The target is a plasmid stabilization system protein from Planctomycetia.

Target sequence: MSFRLNVTNRARDDITRNASWWAENHSLDEALTWYDSVYDQLNELLAFPESHGLAAENDAFPYELREKLVGGKKRTYRAIFTIEGAEIRVLTIRRAAQRAITPDDA

Starting minibinder: DEKKIRKKIFAKLISFYFYVLHEFREIRENEDGYKTEEEKEELLKKFIKALEELLEIVDEEDDEDEEQREALKKLIKKILKALKKRIEKRKQ

Predicted complex (target, then binder):
């Protein structure tokens, strides 16, 4: 079975916003490293997407939410995604300290 | 004022860089309707031209903030390299 990755517009905006934060608050090199790392880690979902645990918000959604920790040691991010058939939809990228998402946020 | 303007330019270049990277990353397909291949190519050419012009301006300016100027030049050169590499792939 071959999965395909769909990084939604919301998730792309989240990544861009966070990369900009890294560039402004740390350095351009760190922002580029973080950005590349996040996309590499999202691509890892293609191998065993169901091996990643349920998101804390799962009970608030009408479908199954899973999460993968991404980013790095300095600042942990949650890639929140769902699986439907062969499609992996990355709904958002959030800092671990951010408030829980709701179906309206997705 | 000039420092604020450069910070805005820096932030915009970072945003455009990630936008371009997103368009050409190895992550499998994006199912949201995106630009046609012709539109993507025109965007690439316009962006490359604008970046080359900006690099010349930054390279020729008397520096006030050498560290920020060098960081901006480095970002521009990295983006140009990535964009030109993608254009060469299209010839294959």
């Amino acid at each position: 079975m071959s999965f395909r990755l769909n990084v939604t517009n919301r998730a792309r905006d989240d990544i861009t916003r966070n990369a900009s934060w890294w560039a402004e608050n740390h350095s351009l090199d760190e922002a580029l490293t973080w950005y590349d790392s996040v996309y590499d880690q999202l691509n890892e979902l293609l191998a065993f997407p169901e091996s990643h645990g349920l998101a804390a918000e799962n009970d608030a959604f009408p479908y199954e939410l899973r999460e993968k920790l991404v980013g790095g040691k300095k600042r942990t991010y949650r890639a929140i995604f769902t699986i439907e058939g062969a499609e992996i939809r990355v709904l958002t990228i959030r800092r671990a300290a951010q408030r829980a998402i709701t179906p309206d946020d997705a | 004022d000039e420092k604020k303007i450069r910070k805005k330019i820096f932030a915009k270049l970072i945003s455009f860089y990630f936008y371009v990277l997103h368009e050409f990353r190895e992550i499998r397909e994006n199912e949201d309707g995106y630009k046609t291949e012709e539109e993507k190519e025109e965007l690439l050419k316009k962006f490359i031209k604008a970046l080359e012009e900006l690099l010349e301006i930054v390279d020729e300016e008397d520096d006030e903030d050498e560290e920020q100027r060098e960081a901006l030049k480095k970002l521009i050169k990295k983006i140009l390299k990535a964009l030109k590499k993608r254009i060469e792939k299209r010839k294959q």

Every structure and binding effect described here is a computational prediction, not a measurement.

We begin with Leu21Val and Arg25Lys, both in the binder's first helix, and predicted binding is reduced. Neither this variant nor the starting design settles into a reliable position on the target, so contacts cannot tell us why. The starting design remains our reference, the best design so far.

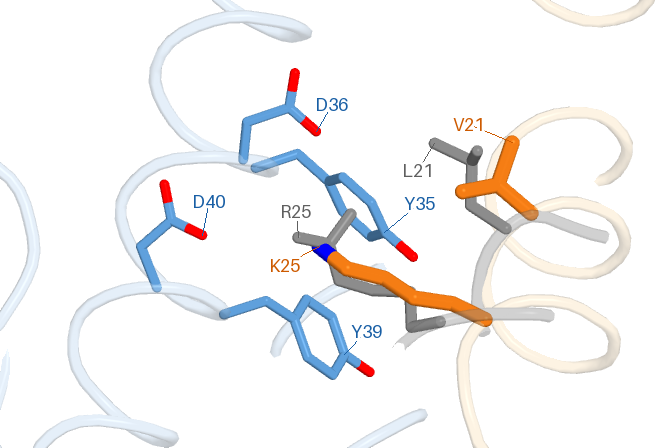
Leu21Val and Arg25Lys near target Tyr35, Asp36 and Tyr39, with old side chains in gray, new ones in orange and target residues in blue. Throughout, dashed lines are the polar contacts of just the one model drawn; the discussion ignores those that don't recur across predictions.

Next, in the same helix, comes His22Thr. The modelled interface improves, and we now have a pose to read. Thr22 rests against the target's Arg12 and hydrogen-bonds to its Tyr35 through both side chain and backbone. A compact hydroxyl-bearing residue may fit here more readily than a histidine ring. This becomes the reference.

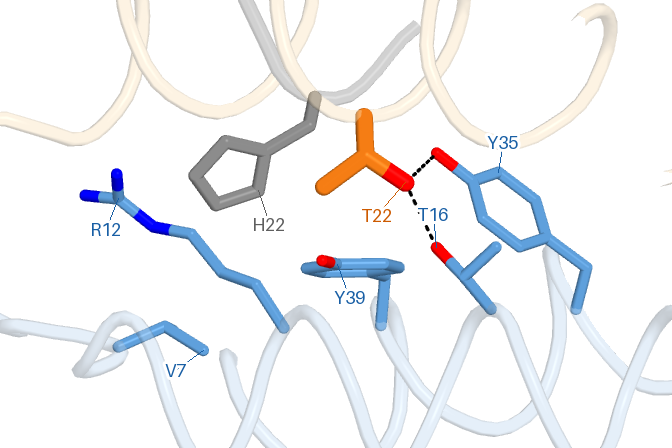
His22Thr with target Arg12, Thr16, Tyr35 and Tyr39.

With Ile79Met, in the third helix, predicted affinity is higher. Isoleucine had no lasting contact, while the longer methionine just grazes target Leu28. Binder Lys78 leaves that leucine, and binder Arg86 gains a salt bridge to target Asp36. So light a touch suggests the benefit may be indirect. We keep Met79.

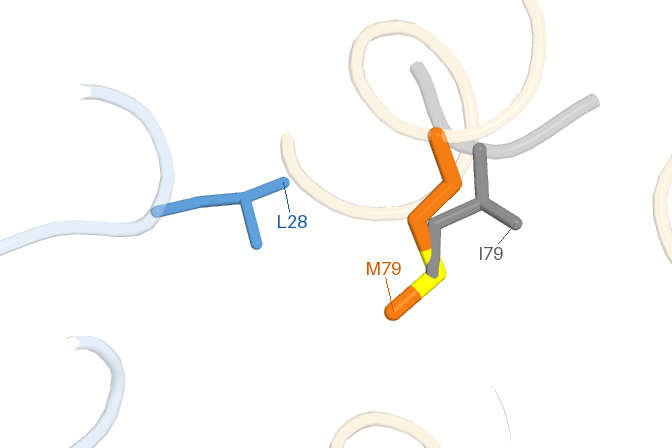
Ile79Met with target Leu28.

Thr22Gly together with Glu29Ile is expected to hurt. Glycine retains the backbone bond to target Tyr35 but loses the side-chain bond and the contact with target Arg12. At binder position 29, hydrogen bonds to target Asn6 and Asn9 give way to packing against Arg4. Either loss could matter, and we keep neither substitution.

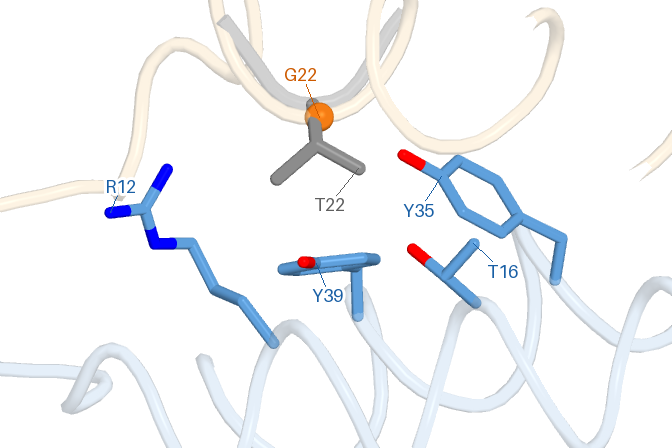
Thr22Gly with target Arg12, Thr16, Tyr35 and Tyr39.

Now take Glu23Pro with Arg86Glu: predicted binding is essentially unchanged. The binder gives up its salt bridges from position 23 to target Arg12 and from position 86 to target Asp36. Meanwhile its Glu26 pairs with Arg12 and hydrogen-bonds to target Tyr39, which may compensate. The reference stays.

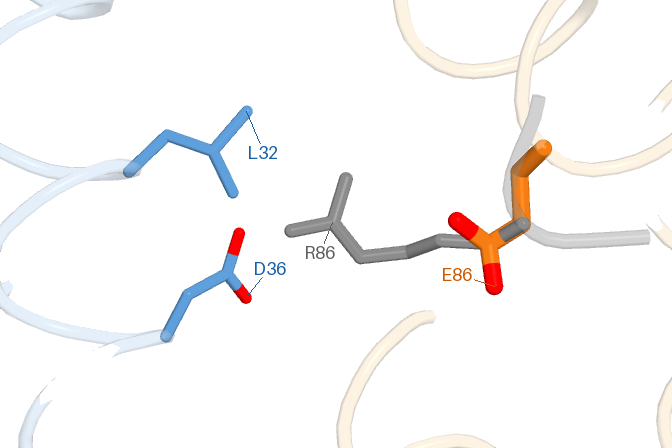
Arg86Glu with target Leu32 and Asp36.

For Arg25Glu with Glu67Lys, the modelled interface improves. Binder position 25 loses a salt bridge to target Asp36 but still lies against target Tyr39, and position 67, in the third helix, makes no lasting contact either way. New hydrogen bonds run from the binder's Leu21 backbone to target Tyr35 and from its Thr22 to target Thr16. The helix may be better seated, though we cannot say which substitution is responsible. Both go forward.

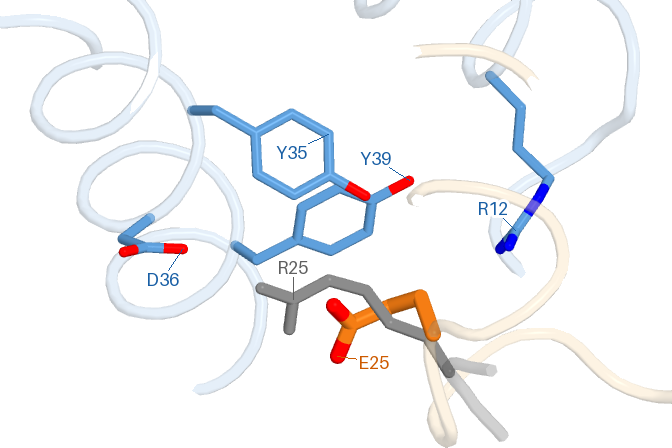
Arg25Glu with target Arg12, Tyr35, Asp36 and Tyr39.

Pairing Thr22Gly with Glu26Gln lowers predicted affinity. Binder position 26 has no stable contact before or after. Position 22 loses its hold on target Arg12 and Thr16 and keeps only the backbone bond to Tyr35, making glycine the likelier cause. We set this variant aside.

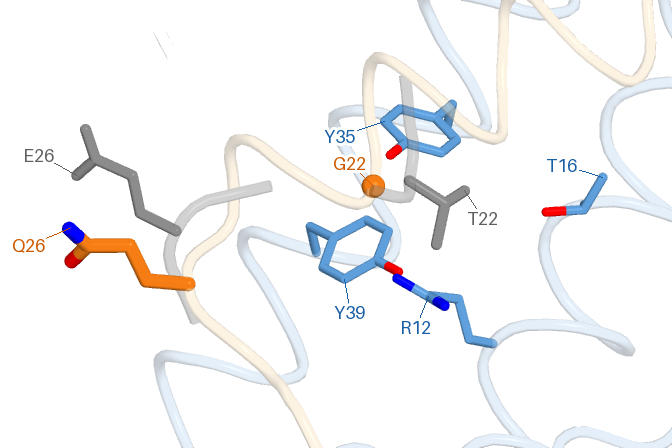
Thr22Gly and Glu26Gln with target Arg12, Thr16, Tyr35 and Tyr39.

The next variant combines Glu25Arg with Arg86Glu, and predicted binding is improved. The pose shifts. The restored Arg25 still leans on target Tyr39, while Glu86 has no bridge to target Asp36. Binder Glu26 now forms a salt bridge with target Arg12, and binder Gln68 hydrogen-bonds to the backbone of target Leu28. These gains apparently outweigh what binder Ile14 and Tyr17 lose at target Ser20, Leu28 and Leu32. This is our new reference.

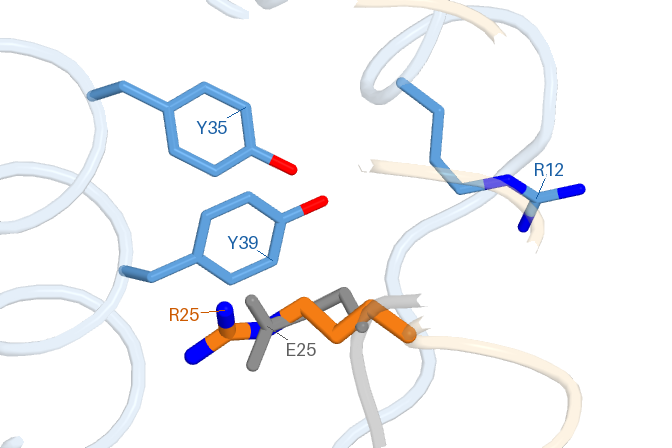
Glu25Arg with target Arg12, Tyr35 and Tyr39.

We return to Thr22Gly and Glu26Gln in this new pose, and the modelled interface deteriorates. Glycine gives up the contact with target Arg12 and holds target Tyr35 only by its backbone. Gln26 still reaches Arg12, but a neutral hydrogen bond replaces the salt bridge, and the binder's Gln68 bond disappears too. The reference stands.

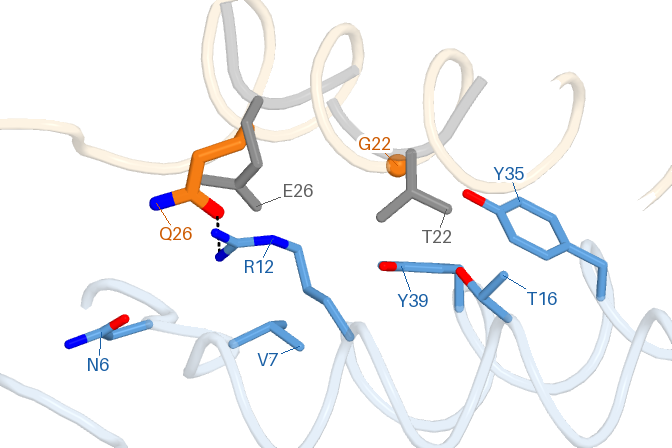
Thr22Gly and Glu26Gln with target Arg12, Thr16, Tyr35 and Tyr39.

Combine Arg25Glu with Glu26Gln, and predicted affinity is far lower. Glu25 no longer touches target Tyr39, and Gln26 lies against target Arg12 without a salt bridge. Glutamate at 25 belonged to an earlier improvement, so its effect may depend on the pose and the accompanying substitutions. Neither change is kept.

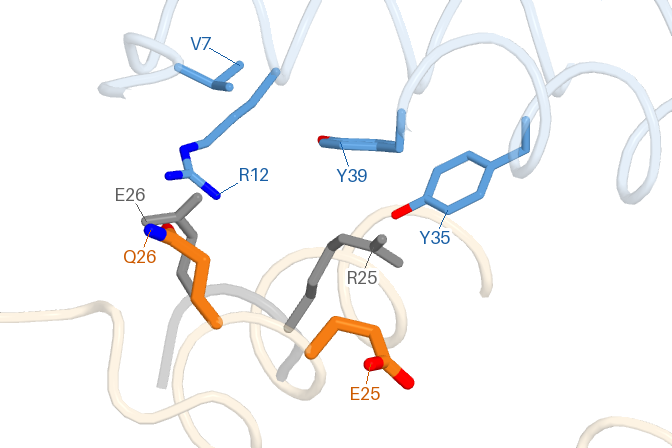
Arg25Glu and Glu26Gln with target Arg12, Tyr35 and Tyr39.

Thr22Gly on its own is expected to hurt. Again the backbone bond to target Tyr35 is all that remains, and this time no second substitution shares the blame. Threonine's hydroxyl and its packing against target Arg12 probably both contribute, and glycine may also loosen the helix. Thr22 stays.

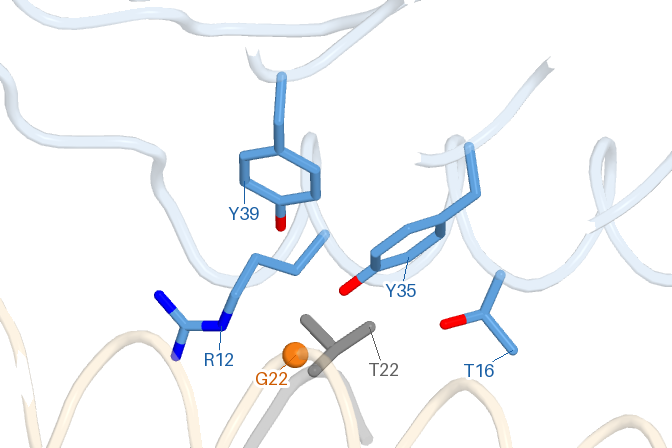
Thr22Gly with target Arg12, Thr16, Tyr35 and Tyr39.

With Glu86Arg alone, predicted binding is sharply reduced. Notice that the arginine regains its salt bridge to target Asp36, where glutamate had no lasting contact. But binder Gln68 loses its bond to the backbone of target Leu28. One reading is that the bridge draws the third helix into a less favorable position. We retain Glu86.

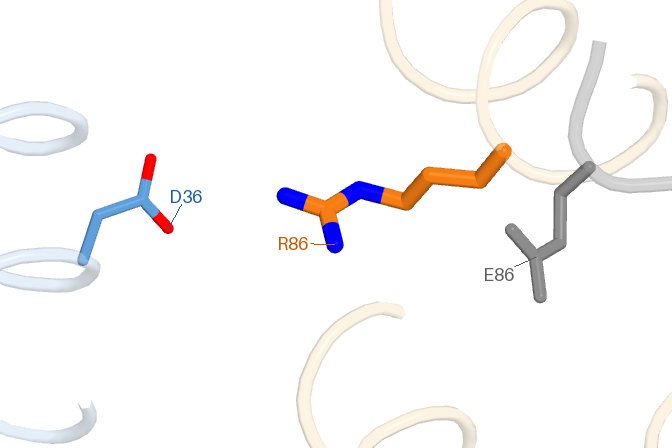
Glu86Arg with target Asp36, the old binder laid onto the new pose.

Then comes Arg25Glu with Asp59Gln, and the modelled interface deteriorates severely. The binder no longer has a dependable pose. Asp59, in its second helix, had no stable target contact, whereas Arg25 lay against target Tyr39. Both variants that remove this arginine since the pose shifted fare badly, which points toward position 25 without isolating it. The reference holds.

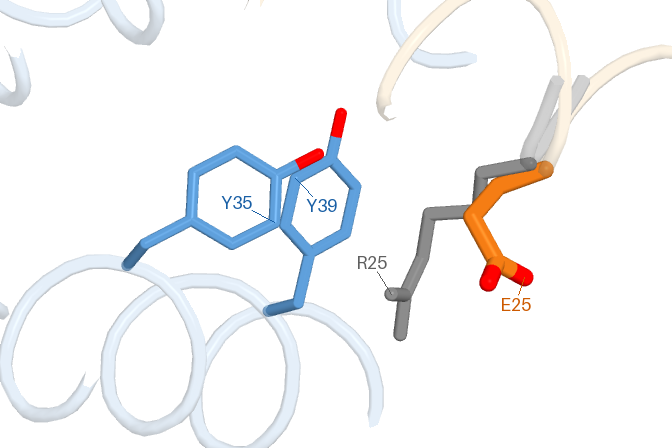
Arg25Glu with target Tyr35 and Tyr39, the variant laid onto the earlier design's pose.

Ile14Ala, Ser15Gln and Glu29Met arrive together in the first helix, and predicted affinity is higher. Ile14 sat against target Ala23, while alanine only brushes Ala23 and Leu28. Ser15 skimmed target Thr16 and Ser20; the longer glutamine packs against Ser20 and hydrogen-bonds to it. Position 29 is out of contact before and after. Binder Phe10 also reaches target Leu28, and the binder's Ala11 backbone bonds to Ser20. Less bulk at 14 and more reach at 15 may bring this end of the helix closer, but the credit belongs to the set. All three go forward.

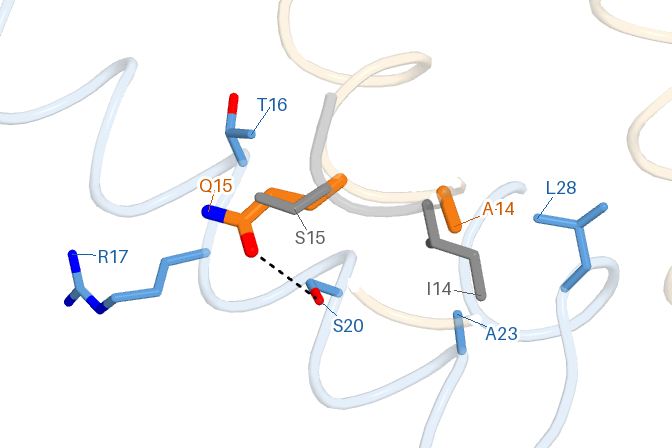
Ile14Ala and Ser15Gln with target Thr16, Arg17, Ser20, Ala23 and Leu28.

With Asn30His, Ala50Thr and Lys78Gln, predicted binding is reduced. His30, in a binder loop, grazes target Leu5, while positions 50 and 78, in the second and third helices, remain out of contact. Farther away, binder Phe10 moves from target Leu28 to Ala23, and binder Gln15 loses its bond to target Ser20. That rearrangement may be the cost, and we keep the reference.

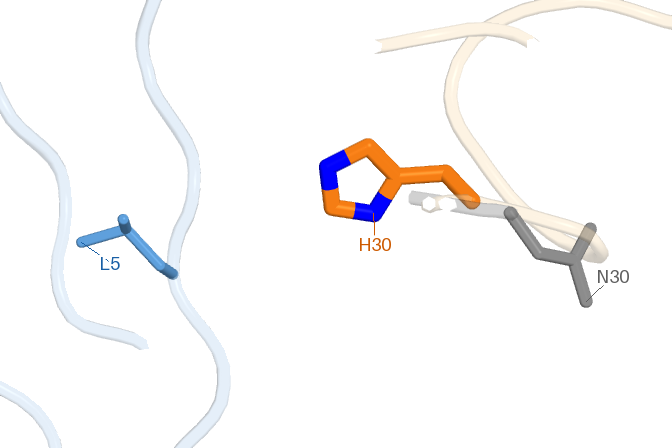
Asn30His with target Leu5.

Met29Ile leaves predicted binding about the same. Neither side chain engages the target in this pose, so the indifference is unsurprising. Met29 remains.

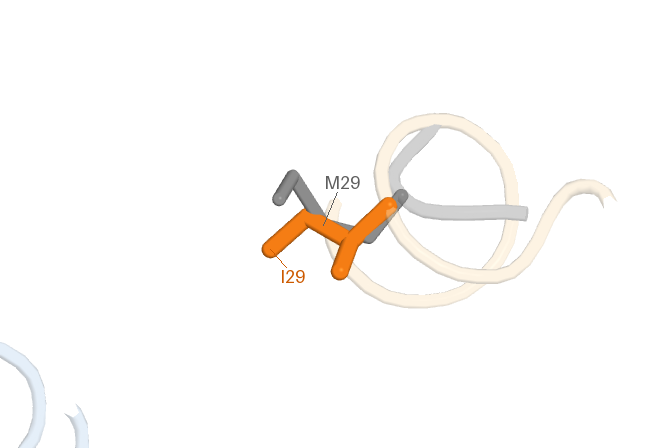
Met29Ile, with no target residue close enough to be drawn.

Under Glu23Leu, the modelled interface deteriorates. Leucine can lie against target Arg12 but cannot replace glutamate's salt bridge, and binder Gln15 also loses its bond to target Ser20. Charge pairing seems useful here. Proline was tolerated earlier, but in a variant that also carried Arg86Glu and gained a replacement bridge from Glu26. We stay with Glu23.

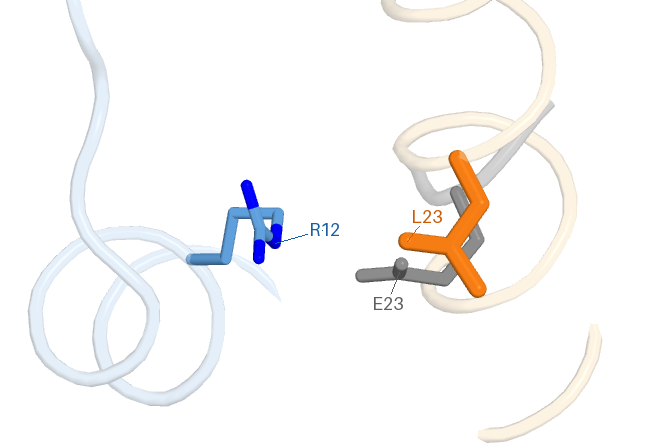
Glu23Leu with target Arg12.

Gln15Tyr brings no real change in predicted affinity. Tyrosine trades the hydrogen bond to target Ser20 for one to Asp13 and spreads across Thr16, Arg17 and Ser20. The exchange appears roughly even, so Gln15 stays.

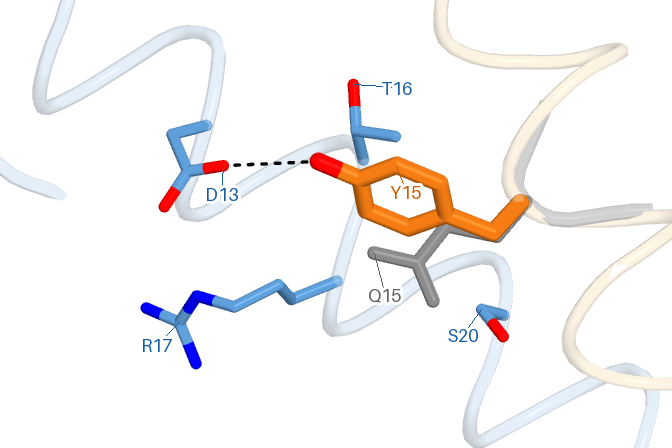
Gln15Tyr with target Asp13, Thr16, Arg17 and Ser20.

The best design overall therefore carries Ile14Ala, Ser15Gln, His22Thr, Glu29Met, Glu67Lys, Ile79Met and Arg86Glu, with Arg25 back as it began. Its predicted binding is far better than the starting design's, and its interface is modelled with confidence.

Final sequence: DEKKIRKKIFAKLAQFYFYVLTEFREIRMNEDGYKTEEEKEELLKKFIKALEELLEIVDEEDDEDEKQREALKKLIKKMLKALKKEIEKRKQ

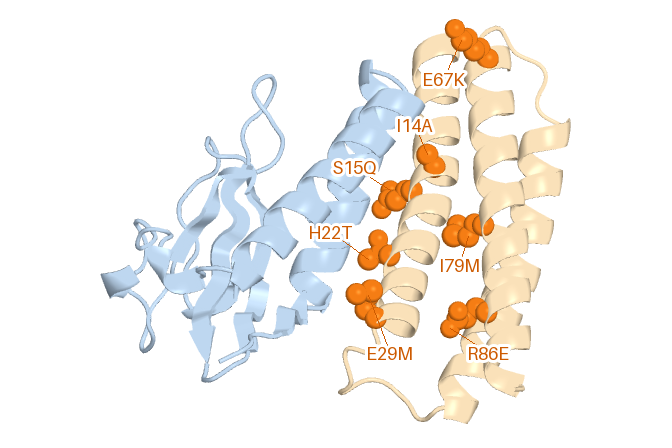
The whole final complex, with the target in pale blue, the binder in pale orange and the side chains that differ from the start as orange spheres.

So what does this target want? The predictions favor a binder whose first helix meets the target's Arg12 with acidic side chains, Glu23 and Glu26, and with Thr22, whose hydroxyl also bonds to target Tyr35. In the final pose they favor Arg25 against target Tyr39, and a polar residue with some reach at binder position 15, glutamine or tyrosine, beside target Ser20.

The modelled hydrophobic contact centers on binder Phe18, which meets target Ala19, Leu28, Ala31, Leu32 and Tyr35. Binder Leu21 adds to the cover on Tyr35, and Phe10, Leu72 and Leu75 gather around target Leu28, whose backbone bonds to binder Gln68. None of these binder residues was substituted alone, so the case for them rests on the structure.

The predictions argue against glycine at binder position 22, leucine at 23 and, in the final pose, arginine at 86, even though it offers a salt bridge. Glutamate at 25 and glutamine at 26 also look unfavorable in that pose, although each was only tried in combination.